An antibody Fv against NAD kinase

The starting design is an antibody Fv modelled on NAD kinase (nadK) from Syntrophomonas wolfei subsp. wolfei, with CDR-H3 and CDR-L1 supplying much of the contact. All structures here are predicted, and every binding outcome is inferred from them, not measured.

Target: MKIILVNNRFKENTEKKAQEIAGQLSALNVEVIIDNGLDEPYAGTVDFIMVLGGDGTMLRAARRYGQRAIPVLGVNMGTVGFLSNIEINELAEYLPLILREEYSLEARMMLEVAVFQQQSLLTRVFCLNELLLRSNSPRMLSFALEISGQKLEPYRGDGLIVSTTTGSTAYSLSAGGPIADPQLDAFIVTPVASHIINKRPLVVSPEREISLHLLEEREAIIGIDGQIKMDFGAENRVLIKRAPHPLLMVNLKAKPFFTSIDRSLQRQ

Starting design: VH: EVQLVQSGAEVKKPGASVKVSCKASGYTFTDYAIHWVRQAPGQGLEWIGGINTYTGDTTYRRKFQGRVTMTADTSTSTVYMELSSLRSEDTAVYYCARDEAYYDWLSGTFDYWGQGTLVTVSS VL: DVQVTQSPSSLSASVGDRVTITCRSSQSLVYDEGNTYLSWYLHKPGKAPQLLIYDVSNRFSGVPDRFSGSGSGTDFTLTISSLQPEDFATYYCLQATHFPLTFGQGTKVEIK

In silico complex, binder last:
């Protein structure tokens, strides 16, 4: 059995802890690849991905490996987030179940994001939570949104979020979007500080194709899961679709989604 | 308009503790992490650590481990940095700074800074 | 810790001059998906530092066009194409790819 351990470069002692866990796994004849984001993604065949950290570390793992249909387990090393399943001190208890593949999988929709300059593809990325279009200056943006070729009335404001249901509890929520059950497949389109009162959040079929471009020259940024940043200008267009594969999240321990929302919302 | 406003200057004796506050306004407090950076007289900038205001997770530079504690109060949108067992070499201007990355991700890019708090440690 | 070394430690220049400051890291600063967490700050006495450049080459909102960043891997450059009187300051690079975060030692730019 071969496993990738994904860890966070900023977490205190993450390298030491990852090596400790790798040693425990090696004693059980498990081959371990450690991924701290400094090397290219491991290209070989693996059976399982273990994420050591919070939701941010899970987002990186999803972008790197989410299209490979490999089970991904979130292991919390701090405050419990929305994407972790077990605590680090429980790993030894659940390890036999992992090795015997005695767990369920929950599919989470991902976005496929293609950014163009004029007609040329610049990059294609996948994300678990959201794409953010935002102003990179004190000035508001004027931009066009198209959904499956249907042009909406122009937007004016600080930007726009196109989120998965998983991302509904993230930046989309802060911008006024709805909380969505992550078992649903949908796009959630949430305006950021819109000056047009009738621009409400939209819930859109995952079968739709979403396109964005600026209507005037402005400095803007495309953000992916709050971790990848790309300049975006009047010469650019972004196209968003449901990714070919969902993230396959491992479920070893019951984690009630709706109870978690109440606790997280009370932090505000 | 994003603002970080820090508490005023402090004078402390060696062995004491200091707690510096950093009050955020103009944005959703829990959306962005806060880091602390200091500058001792005649020295460059030195990163101390950071706190993810959403998760409560902290990370500290090793030399401060065990002496520094960072906390966040979401009800007042305020981060605190407490430095204990003060030494004369802890005399510095202490800055809070916002990490531009959203979520529990720490990019280490500091887009907005507090005005600084002079902490003087003398006998 | 990853060492980040700036050059020069100080310089004197006239208004209108082109100024370059280098930042060299002891390890590559390339991170996943091509991100390179190298940023540049301007710091004036009695004021807070100000972000100029992030991710090697991206100008922060409101930063004048005369500031530009370049480089890759371990070698990075901040360029001021035409120095202005308000550009008198100390400049710092910061690497955030590796824990712990480390600043360069600073480059003081003085107006002749």
């Amino acid at each position: 059995m071969k496993i990738i351990l994904v860890n966070n470069r900023f977490k205190e002692n993450t390298e030491k802890k990852a090596q400790e866990i790798a040693g425990q796994l090696s004693a059980l004849n498990v081959e371990v690849i450690i991924d701290n984001g400094l090397d290219e993604p491991y290209a070989g065949t693996v059976d399982f991905i273990m994420v050591l950290g919070g939701d941010g570390t899970m987002l990186r793992a999803a972008r790197r490996y989410g299209q490979r249909a490999i089970p991904v387990l979130g292991v919390n090393m701090g405050t419990v987030g929305f994407l972790s399943n077990i605590e680090i001190n429980e790993l030894a208890e659940y390890l036999p179940l992992i090795l015997r593949e005695e767990y369920s999988l929950e599919a989470r929709m991902m976005l496929e994001v293609a950014v163009f300059q004029q007609q040329s593809l610049l990059t294609r990325v996948f994300c678990l939570n959201e794409l953010l279009l935002r102003s990179n200056s004190p000035r508001m943006l004027s931009f066009a949104l198209e959904i499956s070729g249907q042009k909406l009335e122009p937007y004016r404001g600080d930007g726009l979020i196109v989120s998965t249901t998983t991302g509904s509890t993230a930046y989309s929520l802060s911008a006024g979007g709805p909380i969505a059950d992550p078992q649903l497949d949908a796009f959630i389109v949430t305006p950021v500080a819109s000056h047009i009162i009738n621009k409400r959040p939209l819930v859109v079929s995952p079968e739709r194709e979403i396109s964005l471009h600026l209507l005037e020259e402005r400095e803007a940024i495309i953000g992916i899961d709050g971790q990848i940043k790309m300049d975006f200008g009047a010469e650019n267009r972004v196209l968003i679709k449901r990714a070919p594969h969902p993230l396959l999240m491992v479920n070893l321990k019951a984690k009630p989604f709706f109870t978690s929302i109440d606790r997280s919302l009370q932090r505000q | 308009e994003v603002q970080l406003v820090q508490s005023g200057a402090e004078v402390k004796k060696p062995g004491a503790s200091v707690k510096v506050s950093c009050k955020a306004s103009g944005y959703t407090f829990t959306d962005y992490a806060i880091h602390w950076v200091r500058q001792a007289p005649g020295q460059g900038l030195e990163w101390i650590g950071g706190i993810n205001t959403y998760t409560g997770d902290t990370t500290y530079r090793r030399k401060f481990q065990g002496r520094v504690t960072m906390t966040a109060d979401t009800s007042t949108s305020t981060v605190y940095m407490e430095l204990s067992s003060l030494r004369s070499e802890d005399t510095a201007v202490y800055y809070c700074a916002r990490d531009e990355a959203y979520y529990d991700w720490l990019s280490g890019t500091f887009d907005y800074w507090g005005q600084g708090t002079l902490v003087t440690v003398s006998s | 810790d990853v060492q980040v070394t700036q050059s020069p430690s100080s310089l004197s220049a006239s208004v209108g001059d082109r100024v370059t400051i280098t930042c060299r890291s002891s390890q590559s600063l390339v991170y996943d998906e091509g991100n390179t967490y190298l940023s540049w700050y301007l710091h004036k006495p009695g004021k807070a530092p100000q972000l100029l450049i992030y991710d090697v080459s991206n100008r922060f909102s409101g930063v004048p066009d005369r500031f530009s960043g370049s480089g890759s891997g371990t070698d990075f450059t901040l360029t001021i194409s035409s120095l202005q009187p308000e550009d008198f300051a100390t400049y710092y690079c910061l690497q955030a790819t590796h824990f712990p975060l480390t600043f360069g030692q600073g480059t003081k730019v003085e107006i002749k």

Numbering is sequential along each chain. Binder residues are marked heavy or light, and unmarked residues belong to the target. CDR-H3 reaches from F10 past D55 to A170 and Y171, while CDR-L1 lies against G37 and the basic helix bearing R60, R63 and R64. CDR-H2 meets K11, T79 and R267.

(1) The first variant is heavy T30→L/Y54→M/D57→Q/L106→N with light A96→E. Originally, heavy T30 grazes Q268, heavy D57 pairs with K11 and heavy L106 rests on F10, while the backbones of heavy Y54 and light A96 hydrogen-bond to R267 and R9, respectively. In the prediction, these mutations seem to diminish affinity greatly. No reliable pose emerges, so contacts cannot apportion the blame, and the starting design remains the baseline.

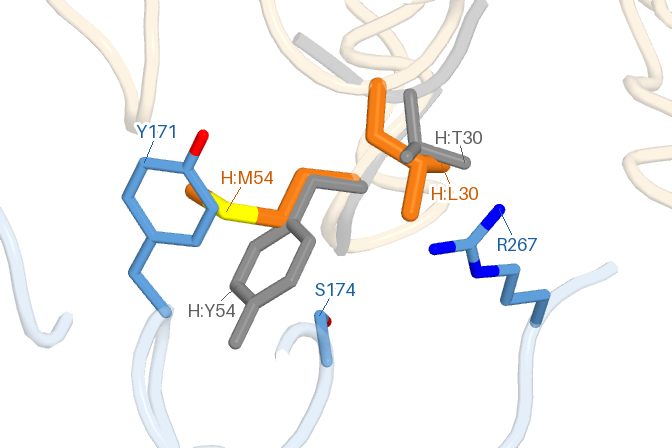
Heavy Y54→M/T30→L with Y171, S174 and R267, the old binder laid onto the new pose; old side chains are gray, new ones orange and target residues blue. The close-ups each come from a single predicted structure, whose polar contacts are dashed; a bond that most other predictions lack is treated as absent in the text.

(2) Next comes heavy T59→Y/A101→S with light D32→S. Heavy T59 hydrogen-bonds to the F10 backbone, heavy A101 brushes G226, and light D32 forms a salt bridge with R64. With these in place, the modelled binder plausibly binds about the same, and the baseline stands. Heavy Y59 lies against F10 and N13, while light S32 keeps a backbone bond to G37 and hydrogen-bonds to R64. These may be roughly even trades.

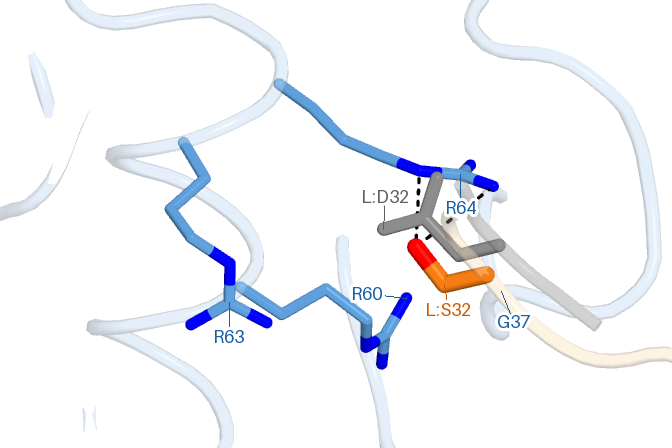
Light D32→S with G37, R60, R63 and R64.

(3) This variant combines heavy T59→Y/A101→S/W105→Y/L106→W with light D32→S. At the added positions, heavy W105 leans on G56 and Q227, and heavy L106 on F10. What the set produces is much tighter predicted binding, and it becomes the baseline. Heavy Y105 hydrogen-bonds to the Q227 backbone, heavy W106 stays on F10, and heavy Y102 gains bonds to N129 and E130 as heavy Y103 releases E130. Comparison with variant 2 points to the two added mutations, perhaps through a reseating of CDR-H3.

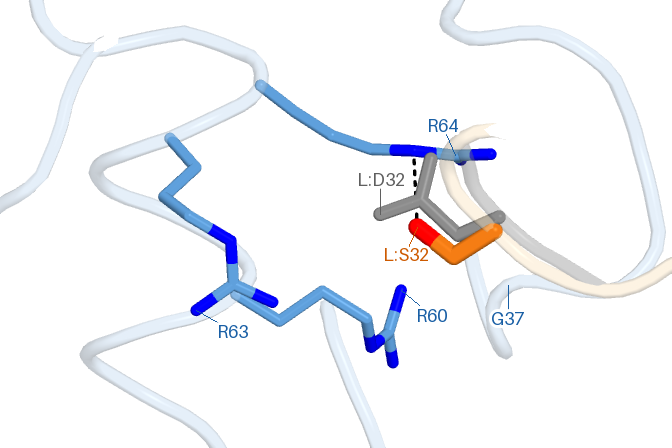
Light D32→S beside G37, R60, R63 and R64.

(4) Heavy D57→Q comes with light Y31→L. Heavy D57 pairs with K11, and light Y31 nestles among R9, G37 and L38, hydrogen-bonding to R60 and the N36 backbone. We'd expect binding to be far weaker than the baseline's, and neither mutation is kept. The glutamine loses the salt bridge, and the leucine holds only R9 and L38. Losing the charge, the phenol ring or both could account for the drop.

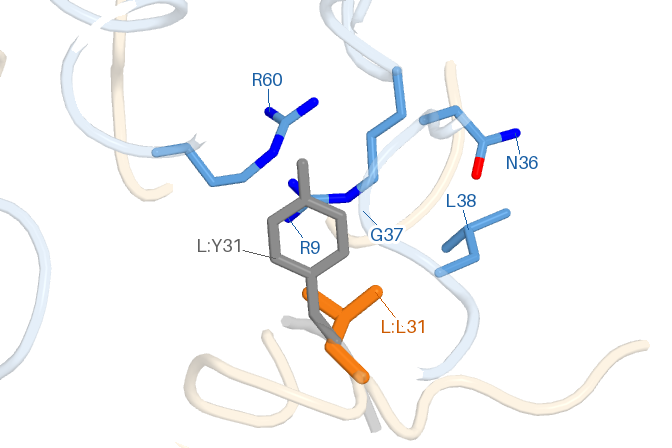
Light Y31→L with R9, N36, G37, L38 and R60.

(5) Heavy T30→D/W106→L replaces a threonine bonded to the R267 backbone and the tryptophan on F10. Where these mutations are made, predicted affinity climbs, and both enter the baseline. Heavy L106 still covers F10 and adds a backbone hydrogen bond to R9, whereas heavy D30 only skims R267. The smaller leucine may let the loop settle closer, though its effect is not isolated.

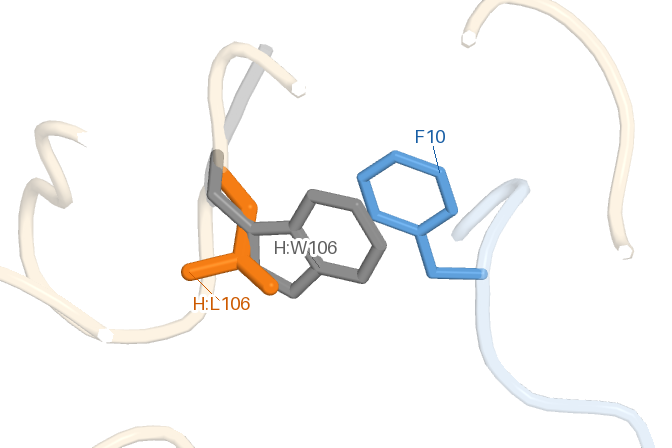
Heavy W106→L beside F10.

(6) Heavy D30→T/D99→G removes one aspartate at the edge of R267 and another with no persistent target contact. The pair seems to leave computed affinity intact, and the baseline stays. Heavy T30 hydrogen-bonds to R267 and heavy G99 remains uninvolved, while heavy T55 loses its bond to T79. The gains and losses may cancel.

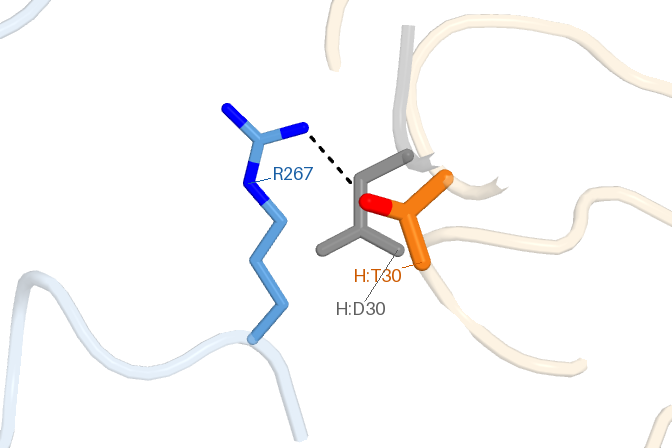
Heavy D30→T beside R267.

(7) Heavy D30→T now accompanies light N35→H, at an asparagine that hydrogen-bonds to the Q227 backbone. With both in place, the modelled binder plausibly binds slightly worse, so they are dropped. Heavy T30 makes only glancing contact, and light H35 loses the bond, hovering by Q227, I228 and K229. The ring may fit this spot less well than the amide.

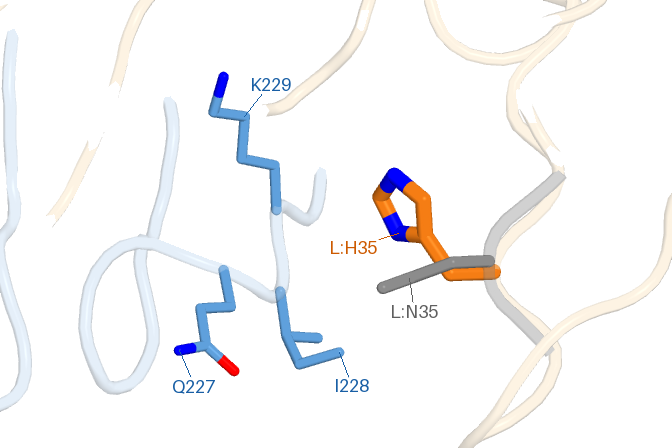
Light N35→H with Q227, I228 and K229.

(8) Heavy Y103→F is combined with light N58→R/T97→D. Heavy Y103 sits against D55 and A170, light N58 just reaches D231, and the light T97 backbone bonds to R9. What this produces is much weaker predicted binding, and the baseline is unchanged. Light R58 gains a salt bridge to D231, but light D97 loses the R9 bond, heavy F103 trades D55 for R267, and heavy Y102 lets go of N129 and L59. The interface appears to shift, with no single mutation clearly responsible.

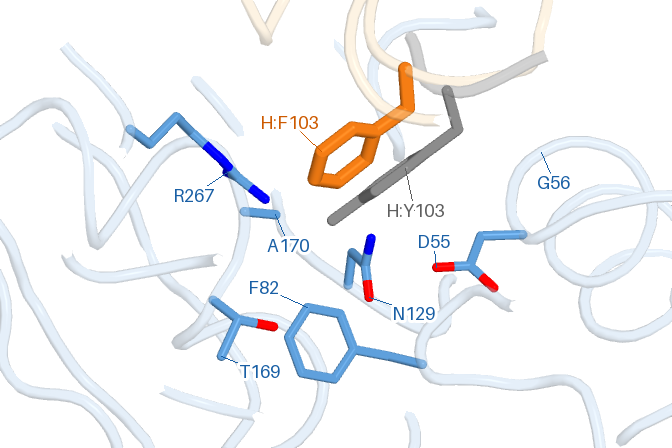
Heavy Y103→F with target residues including D55, N129, A170 and R267.

(9) Heavy D30→T with light N35→K revisits the positions facing R267 and Q227. We'd expect binding on par with the baseline's, and the variant is not adopted. Both new side chains merely brush those residues. Since lysine also gives up the Q227 bond, that loss alone is unlikely to explain the small decline with histidine.

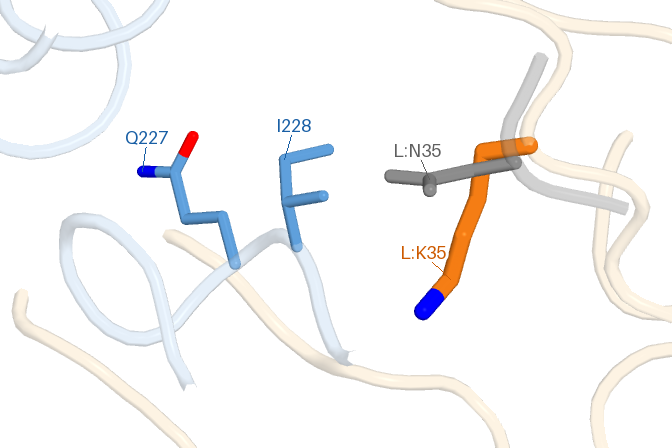
Light N35→K with Q227 and I228.

(10) Here the mutations are heavy Y54→I/T55→L/Y102→N/Y103→H. Heavy Y54 meets R267, heavy T55 meets T79, and heavy Y103 meets D55 and A170. Heavy Y102 lies among L59, A170, Y171, D225 and G226, bonded to N129 and E130. Where all four are changed, predicted affinity falls steeply, and the baseline is retained. Neither new CDR-H3 residue keeps a steady contact, and the salt bridges to K11 and K229 disappear. The smaller polar side chains probably cannot fill the tyrosines' site, although the CDR-H2 mutations may contribute.

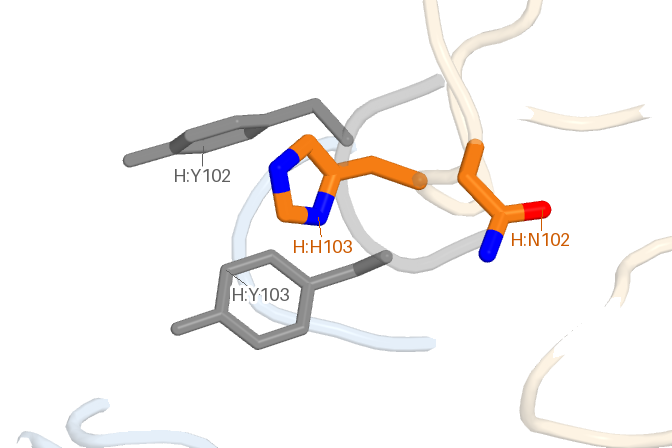
Heavy Y102→N/Y103→H, with the old binder laid onto the new pose.

(11) Heavy Y103→F returns with light N35→S/N58→R/F60→V/L101→I. Of the newly tried positions, light F60 has no lasting target contact and light L101 touches F10. The combination seems to enhance predicted affinity and becomes the baseline. Light R58 lies along I221 and K229 and pairs with D231, heavy F103 holds both D55 and A170, and light I101 stays on F10. Light S35 gives up the Q227 bond, and light V60 stays clear. The new salt bridge is a plausible but unproven source of the gain. In hindsight, light T97→D becomes the main suspect in variant 8.

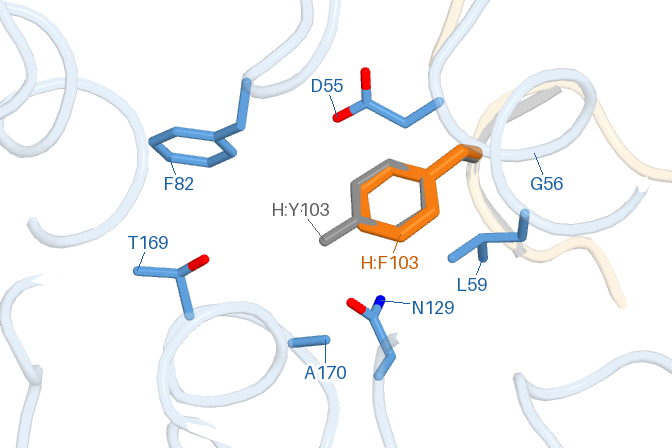
Heavy Y103→F with target residues including D55, L59, N129 and A170.

(12) Heavy S101→Q/L106→M changes a serine with no stable target contact and the leucine that engages R9 and F10. With these in place, the modelled binder plausibly binds about the same, and neither is carried forward. The glutamine finds no partner, and the methionine reproduces the leucine's contacts, which likely explains the indifference.

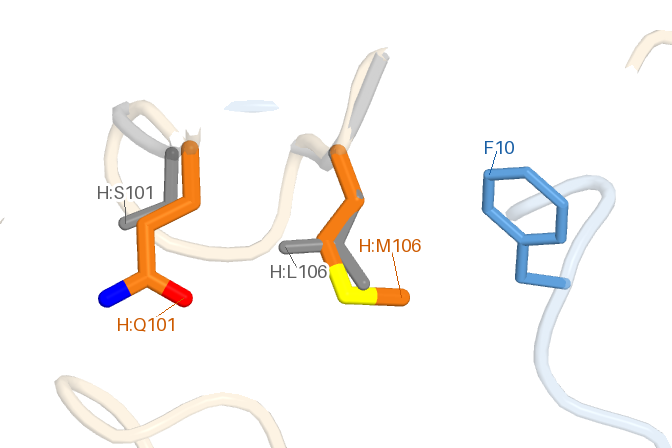
Heavy S101→Q/L106→M with F10.

(13) Heavy L106→M alone alters that same leucine on F10. What it produces is essentially unaltered predicted binding, so the baseline keeps leucine. Both the F10 contact and the backbone bond to R9 persist, suggesting that either medium-sized hydrophobic side chain serves.

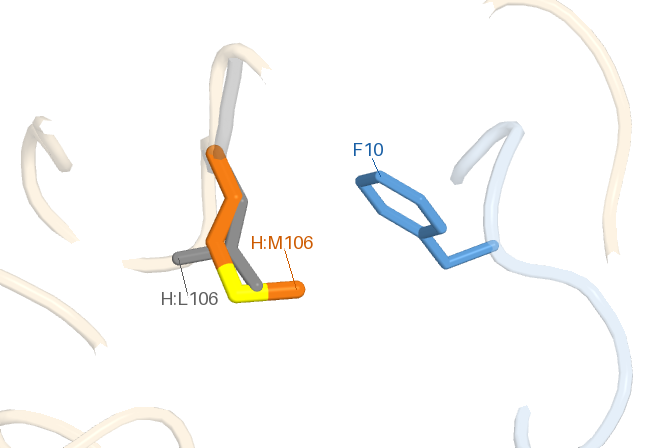
Heavy L106→M beside F10.

(14) Light S32→F/R58→V/T97→Y changes the serine tucked against G37, R60 and R64, the arginine paired with D231, and the threonine bonded to R9. Where these are made, predicted affinity drops sharply, and the baseline stands. Light F32 moves to L38, D39 and E40, light V58 loses the salt bridge, and heavy L106 leaves R9 and F10, although light Y97 keeps its R9 bond. Added bulk in CDR-L1 and the lost charge are both plausible causes.

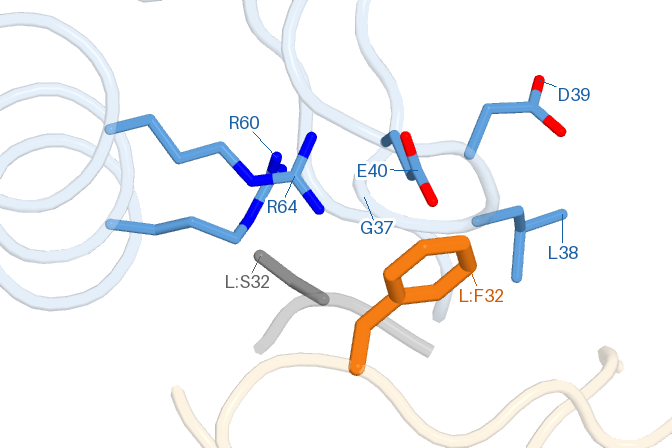
Light S32→F with G37, L38, D39, E40, R60 and R64.

The best design is variant 11, predicted to bind far better than the start. It carries heavy T30→D/T59→Y/A101→S/Y103→F/W105→Y and light D32→S/N35→S/N58→R/F60→V/L101→I.

Final design: VH: EVQLVQSGAEVKKPGASVKVSCKASGYTFDDYAIHWVRQAPGQGLEWIGGINTYTGDTYYRRKFQGRVTMTADTSTSTVYMELSSLRSEDTAVYYCARDESYFDYLSGTFDYWGQGTLVTVSS VL: DVQVTQSPSSLSASVGDRVTITCRSSQSLVYSEGSTYLSWYLHKPGKAPQLLIYDVSRRVSGVPDRFSGSGSGTDFTLTISSLQPEDFATYYCLQATHFPITFGQGTKVEIK

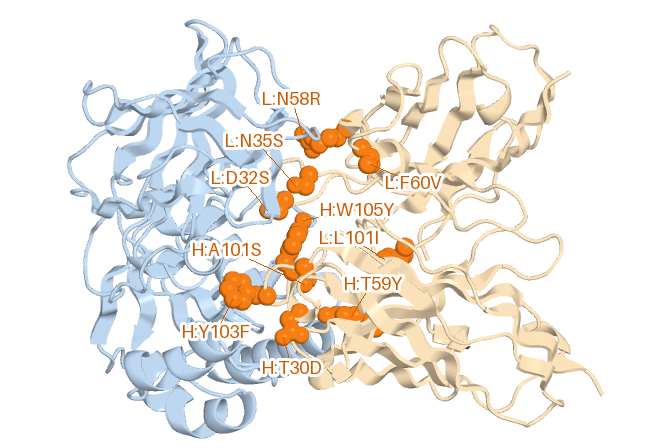
The final complex, with the target pale blue, the binder pale orange and side chains that differ from the start as orange spheres.

The predictions favor an aromatic CDR-H3: tyrosine at heavy 102 to reach N129 and E130, phenylalanine or tyrosine at heavy 103 against D55 and A170, and tyrosine at heavy 105 on Q227. Between them, heavy D104, never varied, bonds to the backbone around G56. F10 is met by hydrophobic side chains, including leucine or methionine at heavy 106. The favored designs also keep light Y31 by N36 and R60, a small polar residue at light 32, and complementary charges at heavy D57 for K11, light E33 for R63 and light R58 for D231.

Heavy 30, heavy 101 and light 35 look more forgiving. The predictions argue against shrinking the aromatics at heavy 102, heavy 103 or light 31, neutralizing heavy D57, adding bulk at light 32, or placing acids at light 96 or 97, where it is the backbone that holds R9. Each of these cautions comes from mutations made in combination.